# Side-chain swaps in a minibinder against a GCN5-related N-acetyltransferase

The target is a GCN5-related N-acetyltransferase, or one domain of it: MTQIEPKTADLVAHYAVLTKETMPELARTTHRHWPVKNDHCFQRIVLDTVCGGVWYDHLARPAYKHLTRAQALQAISLCSDIIDGTADLNALNKQSLVWRGKLS

The starting binder has 78 residues: MEALIAEFFRRAPGLSPEEKVREARRLLERLGYGSRDPLFEDTLQRVARRPYPNLARRMRIHMRFMEMVARRARAAAQ

Structure prediction before any mutation:
């Protein structure tokens, strides 16, 4: 039996599904306490956190064309931790806003 | 596919963390997901740490990912 090995693009696509579909759905249903609910907010938080600052300073636009395999895995892992509650989305959101000069 | 998933979720609440990992690994392998998937082992370990509703959600998320990979692989081969 031949197993299909995911490529970097597959990992990036998975990250996109998580932030654009899965996490917004959870924010409307089982995770209503989350501080954000929209896809662009989840993408901001995850990419900023993976980059350690405002991701625009670290990645060329559009981000999905410029993630390395390691960054894509880190993004998926962080999404998974947020979904599972082992990463604190509220704290991550605040840190992202601090980096962007939108929260003291 | 549905029957295998349903049987796993019927049994999962009574399993220890180690049993959950073993049974989840068996399920994924029977569904055609192998050890060459970089998310496979990470998914199994997270499955063991989560309550049953999270287990079902985690499995569905992973299965959707693998279906997307298969679709891409078929399209690239054409």
């Amino acid at each position: 039996m031949t197993q299909i090995e995911p490529k970097t693009a597959d990992l990036v696509a998975h990250y996109a599904v998580l932030t654009k579909e899965t996490m917004p759905e959870l924010a409307r249903t089982t995770h209503r306490h989350w501080p954000v609910k929209n896809d662009h907010c989840f993408q901001r938080i995850v990419l900023d956190t993976v980059c350690g600052g405002v991701w625009y300073d670290h990645l060329a636009r559009p981000a999905y064309k410029h993630l390395t395999r390691a960054q894509a895995l880190q993004a998926i892992s962080l999404c998974s931790d947020i979904i599972d509650g082992t990463a604190d989305l509220n704290a991550l959101n605040k840190q992202s806003l601090v980096w962007r000069g939108k929260l003291s | 596919m549905e029957a295998l998933i349903a049987e796993f979720f019927r049994r999962a609440p009574g399993l220890s963390p180690e049993e959950k990992v073993r049974e989840a690994r068996r399920l994924l392998e029977r569904l055609g997901y192998g050890s060459r998937d970089p998310l496979f082992e990470d998914t199994l370990q997270r499955v063991a740490r989560r309550p049953y509703p999270n287990l079902a959600r985690r499995m569905r998320i992973h299965m959707r990912f693998m279906e997307m990979v298969a679709r891409r692989a078929r399209a690239a081969a054409q």

The target's site includes an N-terminal loop (I4, E5, P6), a helix bearing D10, L11 and H14, and a helical stretch running from nonpolar L73 and I76 through S80 to acidic D81 and D84. The binder faces it mainly with helices 3 and 4.

Every structure and binding outcome here is computed, not measured. Each mutant is compared with the parent sequence, the best design so far, and all swaps are in the binder.

## 1. F65M

F65, on helix 4, rests against target P6, D10, L11 and H14. With F65M in place, predicted binding falls sharply. The mutant has no reliable pose, but flexible methionine probably fills this space less well than a flat ring.

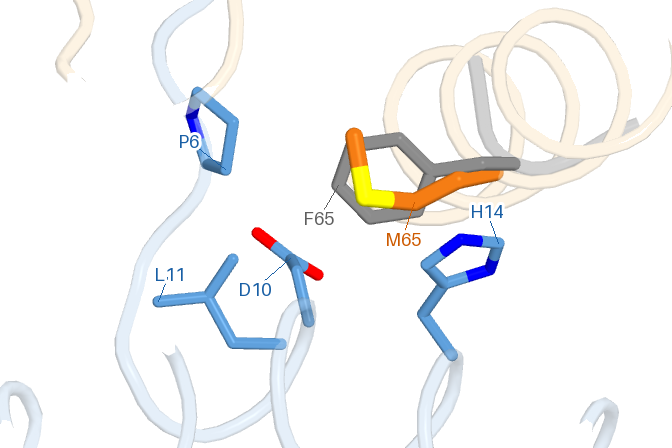
F65M, with the old side chain gray, the new one orange, and target P6, D10, L11 and H14 blue. These views use one predicted model apiece and draw its polar contacts as dashes; the text counts only contacts that most of the models share.

## 2. R58V

R58, on helix 4, hydrogen-bonds to target S80 and forms a salt bridge with D84. As long as R58V is included, the binder is expected to underperform the parent sequence. Its placement is uncertain, though valine may be too short to reach these partners.

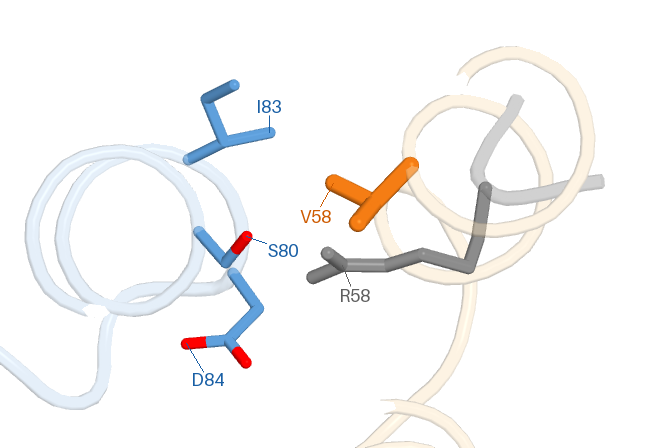
R58V beside target S80, I83 and D84.

## 3. P38Y, R46H and R72Y

On helix 3, P38 touches target P6 and L73, while R46 engages target S77 and D81. On helix 4, R72 pairs with target D10. In this mutant, the predicted interaction is greatly weakened. No dependable pose emerges. Losing two salt bridges is a plausible cause, but no swap can be singled out.

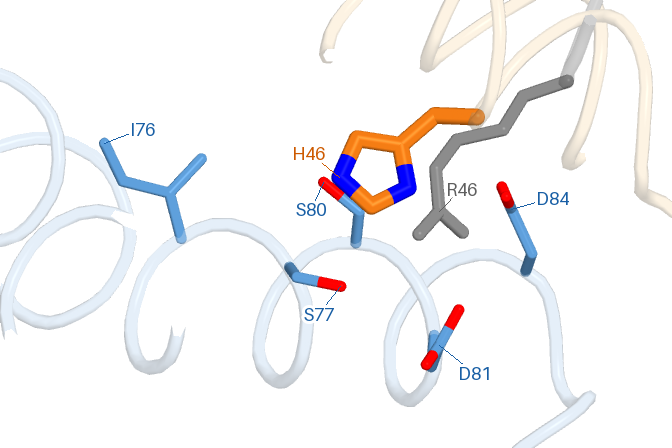
R46H, overlaid on the parent's pose, near target S77, D81 and D84.

## 4. R58L and A70L

R58 meets target S80 and D84, while A70, also on helix 4, has no steady partner. Modeling suggests that these swaps loosen binding relative to the parent sequence. The geometry is unresolved, but leucine at 58, like valine, may offer too little in exchange for arginine's polar contacts.

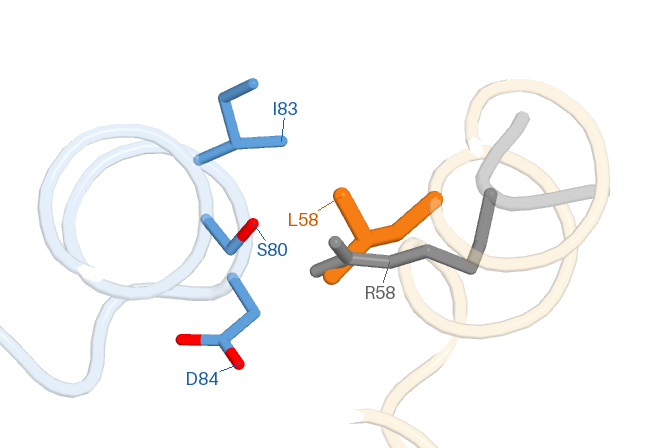
R58L beside target S80, I83 and D84.

## 5. D37E, L39P and F65L

Loop residue D37 grazes target P6, L39 on helix 3 touches target I76, and F65 lies between target P6 and H14. With these swaps in place, predicted binding falls. The new contacts are unclear. Proline may disturb helix 3, and the missing ring may also matter.

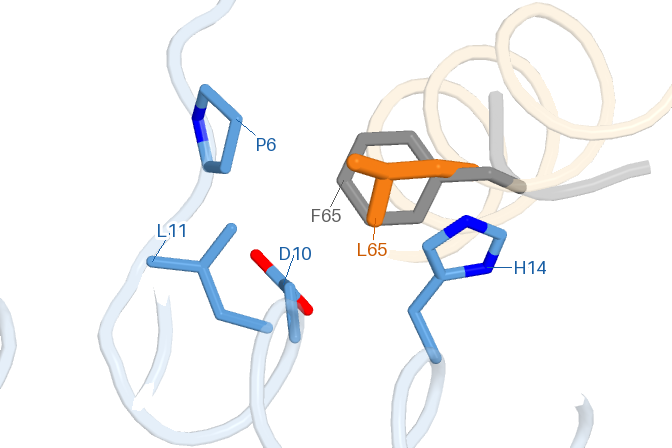
F65L among target P6, D10, L11 and H14.

## 6. L39I

Here L39, which leans on target I76, changes alone. With L39I included, the binder is expected to trail the parent sequence. No trustworthy pose results. Isoleucine is equally greasy but branches nearer the backbone, so shape probably matters here.

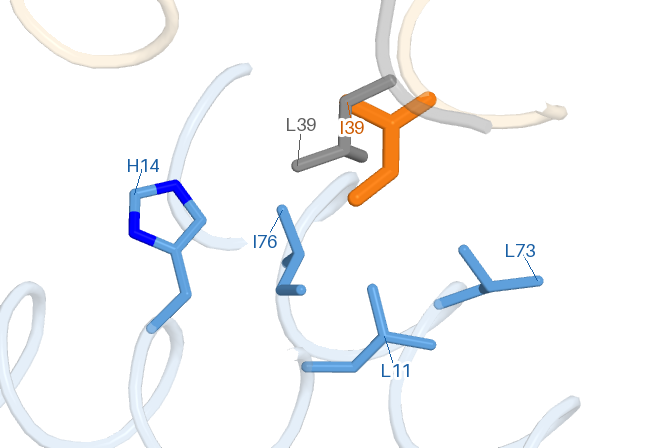
L39I near target L11, H14, L73 and I76.

## 7. L4I, R50L and A70L

Binder L4, on helix 1, and A70 lack steady target contacts, and loop residue R50 only brushes target D84 and T86. In this mutant, the predicted interaction is strengthened, and all three swaps carry forward.

L50 now lies against target D84, and L70 reaches target I4. Binder R36 and P38 gain packing with target E5 and L11, respectively, while R46 loses its hydrogen bond to target S77. Added packing at both ends of the site may explain the gain, though no swap is isolated.

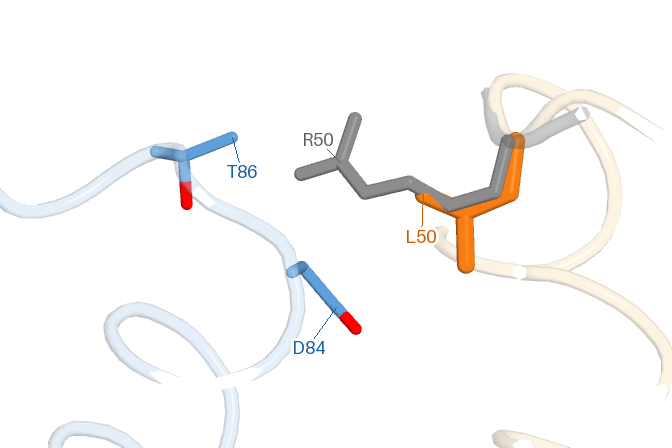
R50L beside target D84 and T86.

## 8. R58D

In the new parent sequence, R58 still holds target S80 and D84. Modeling suggests that R58D loosens binding severely. The mutant cannot be placed reliably, but its negative charge probably repels target D84.

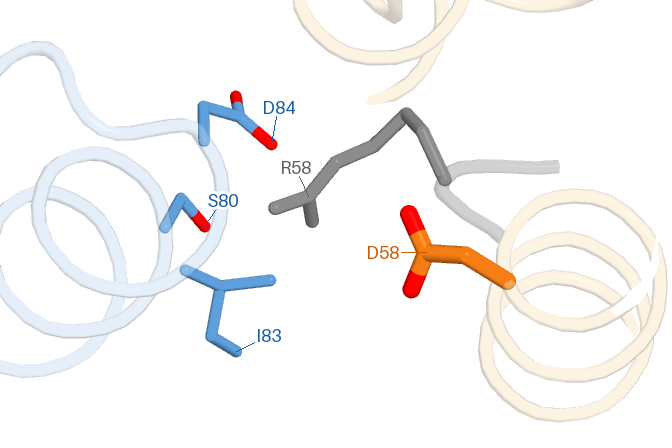
R58D, overlaid on the parent's pose, near target S80, I83 and D84.

## 9. R36E and V69I

Loop residue R36 touches target Q3 and pairs with E5, while V69 on helix 4 nestles against target I4, P6 and D10. With both swaps in place, predicted binding drops steeply. The pose is uncertain. Glutamate may repel target E5, isoleucine may crowd its neighbors, or both.

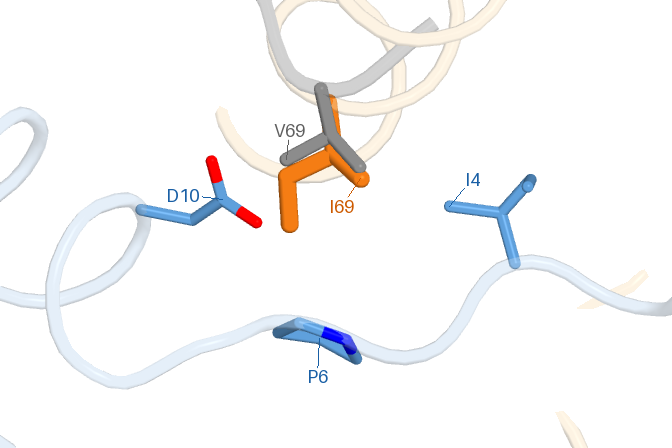
V69I among target I4, P6 and D10.

## 10. R46Y and R57V

R46 now bridges target D81 and D84, and R57 on helix 4 lies against target L26 and I83. Carrying these swaps, the binder is expected to lag far behind the parent sequence. No clear pose emerges, but lost charge pairing and shorter reach at 57 could each contribute.

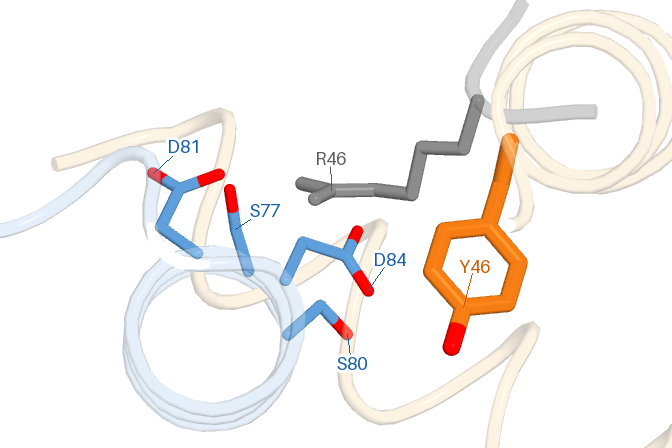
R46Y, overlaid on the parent's pose, near target S80, D81 and D84.

## 11. R57M, F65N and R72V

R57 touches target L26 and I83, F65 covers the patch around target L11, and R72 pairs with target D10. In this mutant, the computed interaction is much weaker. Its contacts are unresolved. Giving up both a ring and a salt bridge probably costs helix 4 its grip.

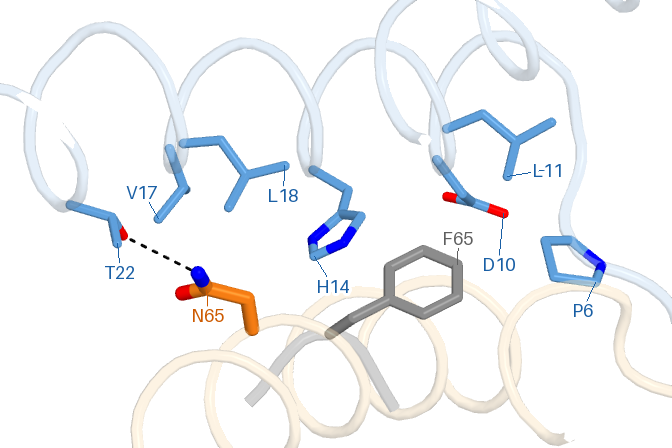
F65N near target P6, D10, L11 and H14.

## 12. R58Q and F65H

R58 engages target S80 and D84, while F65 spans target P6 and H14. Modeling suggests that the pair greatly loosens binding. No firm pose is available. Histidine may be too small and polar to replace phenylalanine, though glutamine also forfeits a salt bridge.

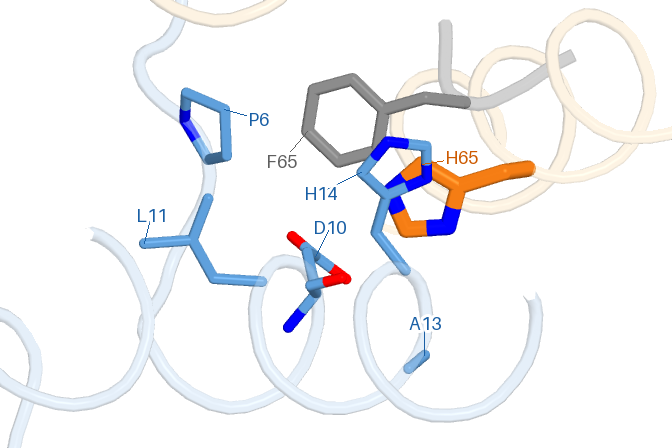
F65H among target P6, D10, L11 and H14.

## 13. R58Y

This swap again replaces the arginine facing target S80 and D84. With R58Y in place, predicted binding rises, and the mutant becomes the parent sequence.

Y58 rests on target S80 without arginine's polar bonds. Elsewhere, binder G34 gains a backbone hydrogen bond to target I4, and D37 pairs with target R69 while nearing like-charged E5. Binder R36 and P38 lose some packing. A broad ring may suit this surface better than valine or leucine, or the gain may come from the shifted interface.

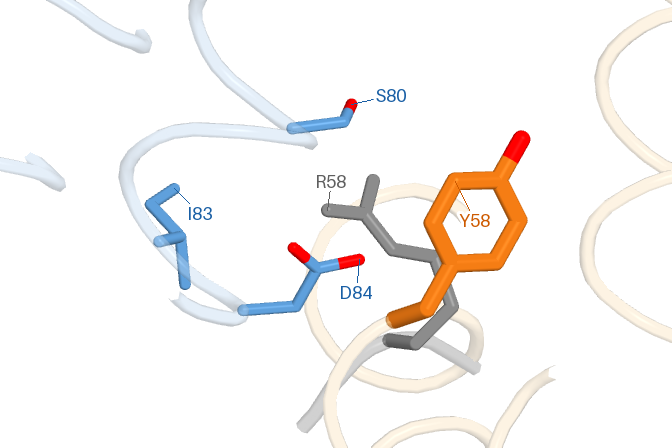
R58Y beside target S80, I83 and D84.

## 14. N54V

N54, early in helix 4, only skims target D84. As long as N54V is included, the binder is expected to fall far short of the parent sequence.

V54 and R72 gain packing with target D84 and D10, respectively, but binder Y33 loses target I4, and L39 and F40 lose target P6. Asparagine often stabilizes the start of a helix, so replacing it may shift the binder.

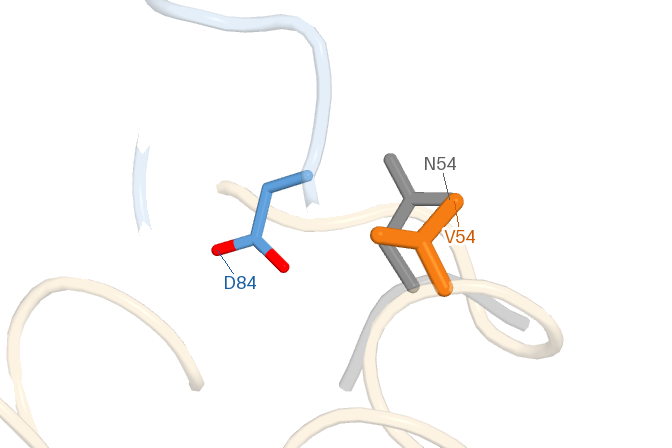
N54V beside target D84.

## 15. P38Q, R57Y and F65V

P38 touches target L73, R57 hydrogen-bonds to the backbone of target I83, and F65 remains between target P6 and H14. In this mutant, the predicted interaction is sharply weakened. Placement is unreliable. Shrinking residue 65 is a likely contributor, but the other swaps may share the blame.

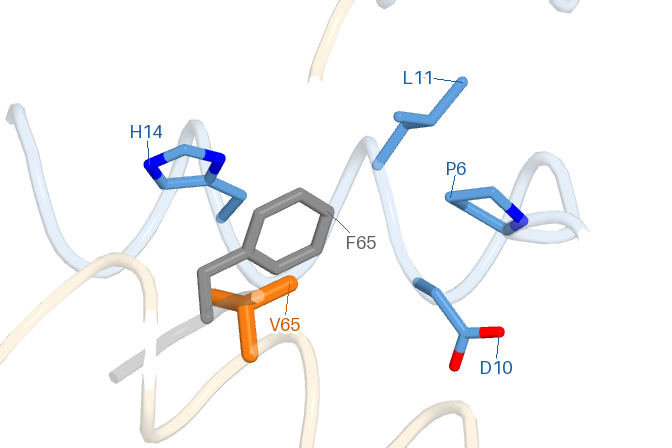
F65V among target P6, D10, L11 and H14.

## 16. L55A and Y58R

L55, on helix 4, makes no lasting target contact, and Y58 rests on target S80. The modeled complex suggests that these swaps tighten binding, and both are kept.

R58 regains its bonds to target S80 and D84. Binder L39 and M68 pick up target I76 and A13, respectively, while binder residues 32–34 release target I4. Only L55A separates this design from the lower-ranked mutant 7, so alanine appears to help, perhaps by letting the helices settle differently.

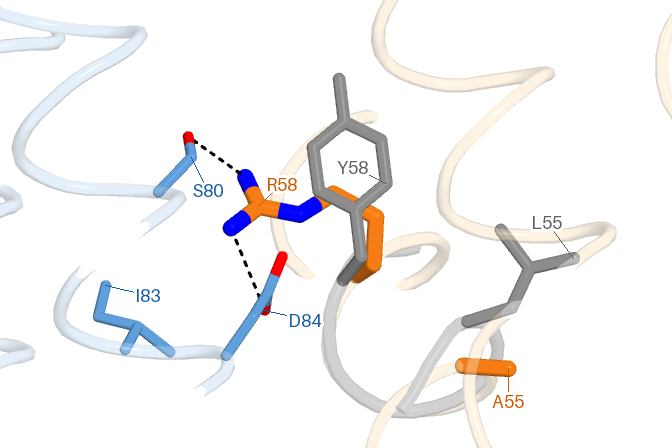
Y58R and L55A near target S80, I83 and D84.

## What this target wants

Mutant 16 is the best design overall. It carries L4I, R50L, L55A and A70L and is predicted to bind far better than the start: MEAIIAEFFRRAPGLSPEEKVREARRLLERLGYGSRDPLFEDTLQRVARLPYPNAARRMRIHMRFMEMVLRRARAAAQ

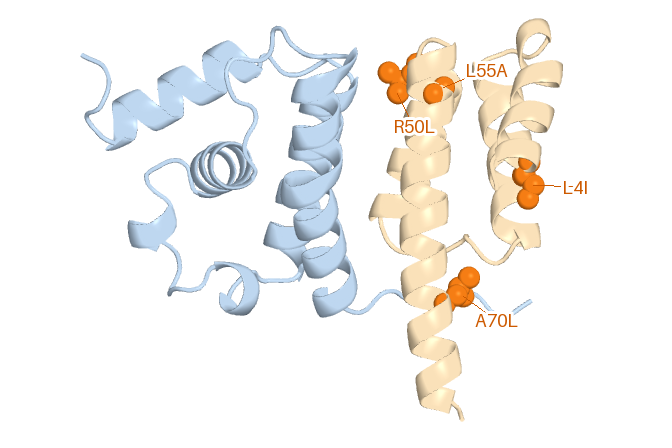
The final complex, with the target pale blue, the binder pale orange, and side chains that differ from the start as orange spheres.

The predictions favor nonpolar packing built around phenylalanine at binder position 65, against target P6, D10 and H14. Leucine at 39 suits target I76, and the best design also sets P38 against target L73 and V69, L70 and A73 along the target's N-terminal loop.

Around this core, they favor arginines at 46 and 72, facing target D81, D84 and D10, and at 57, reaching target I83, although these change only in combination. Position 58 accepts arginine or tyrosine. Nearby, asparagine is favored at 54 and alanine at 55.

The predictions argue against replacing F65, against β-branched residues at 39 or 54, and against valine, leucine or especially aspartate at 58.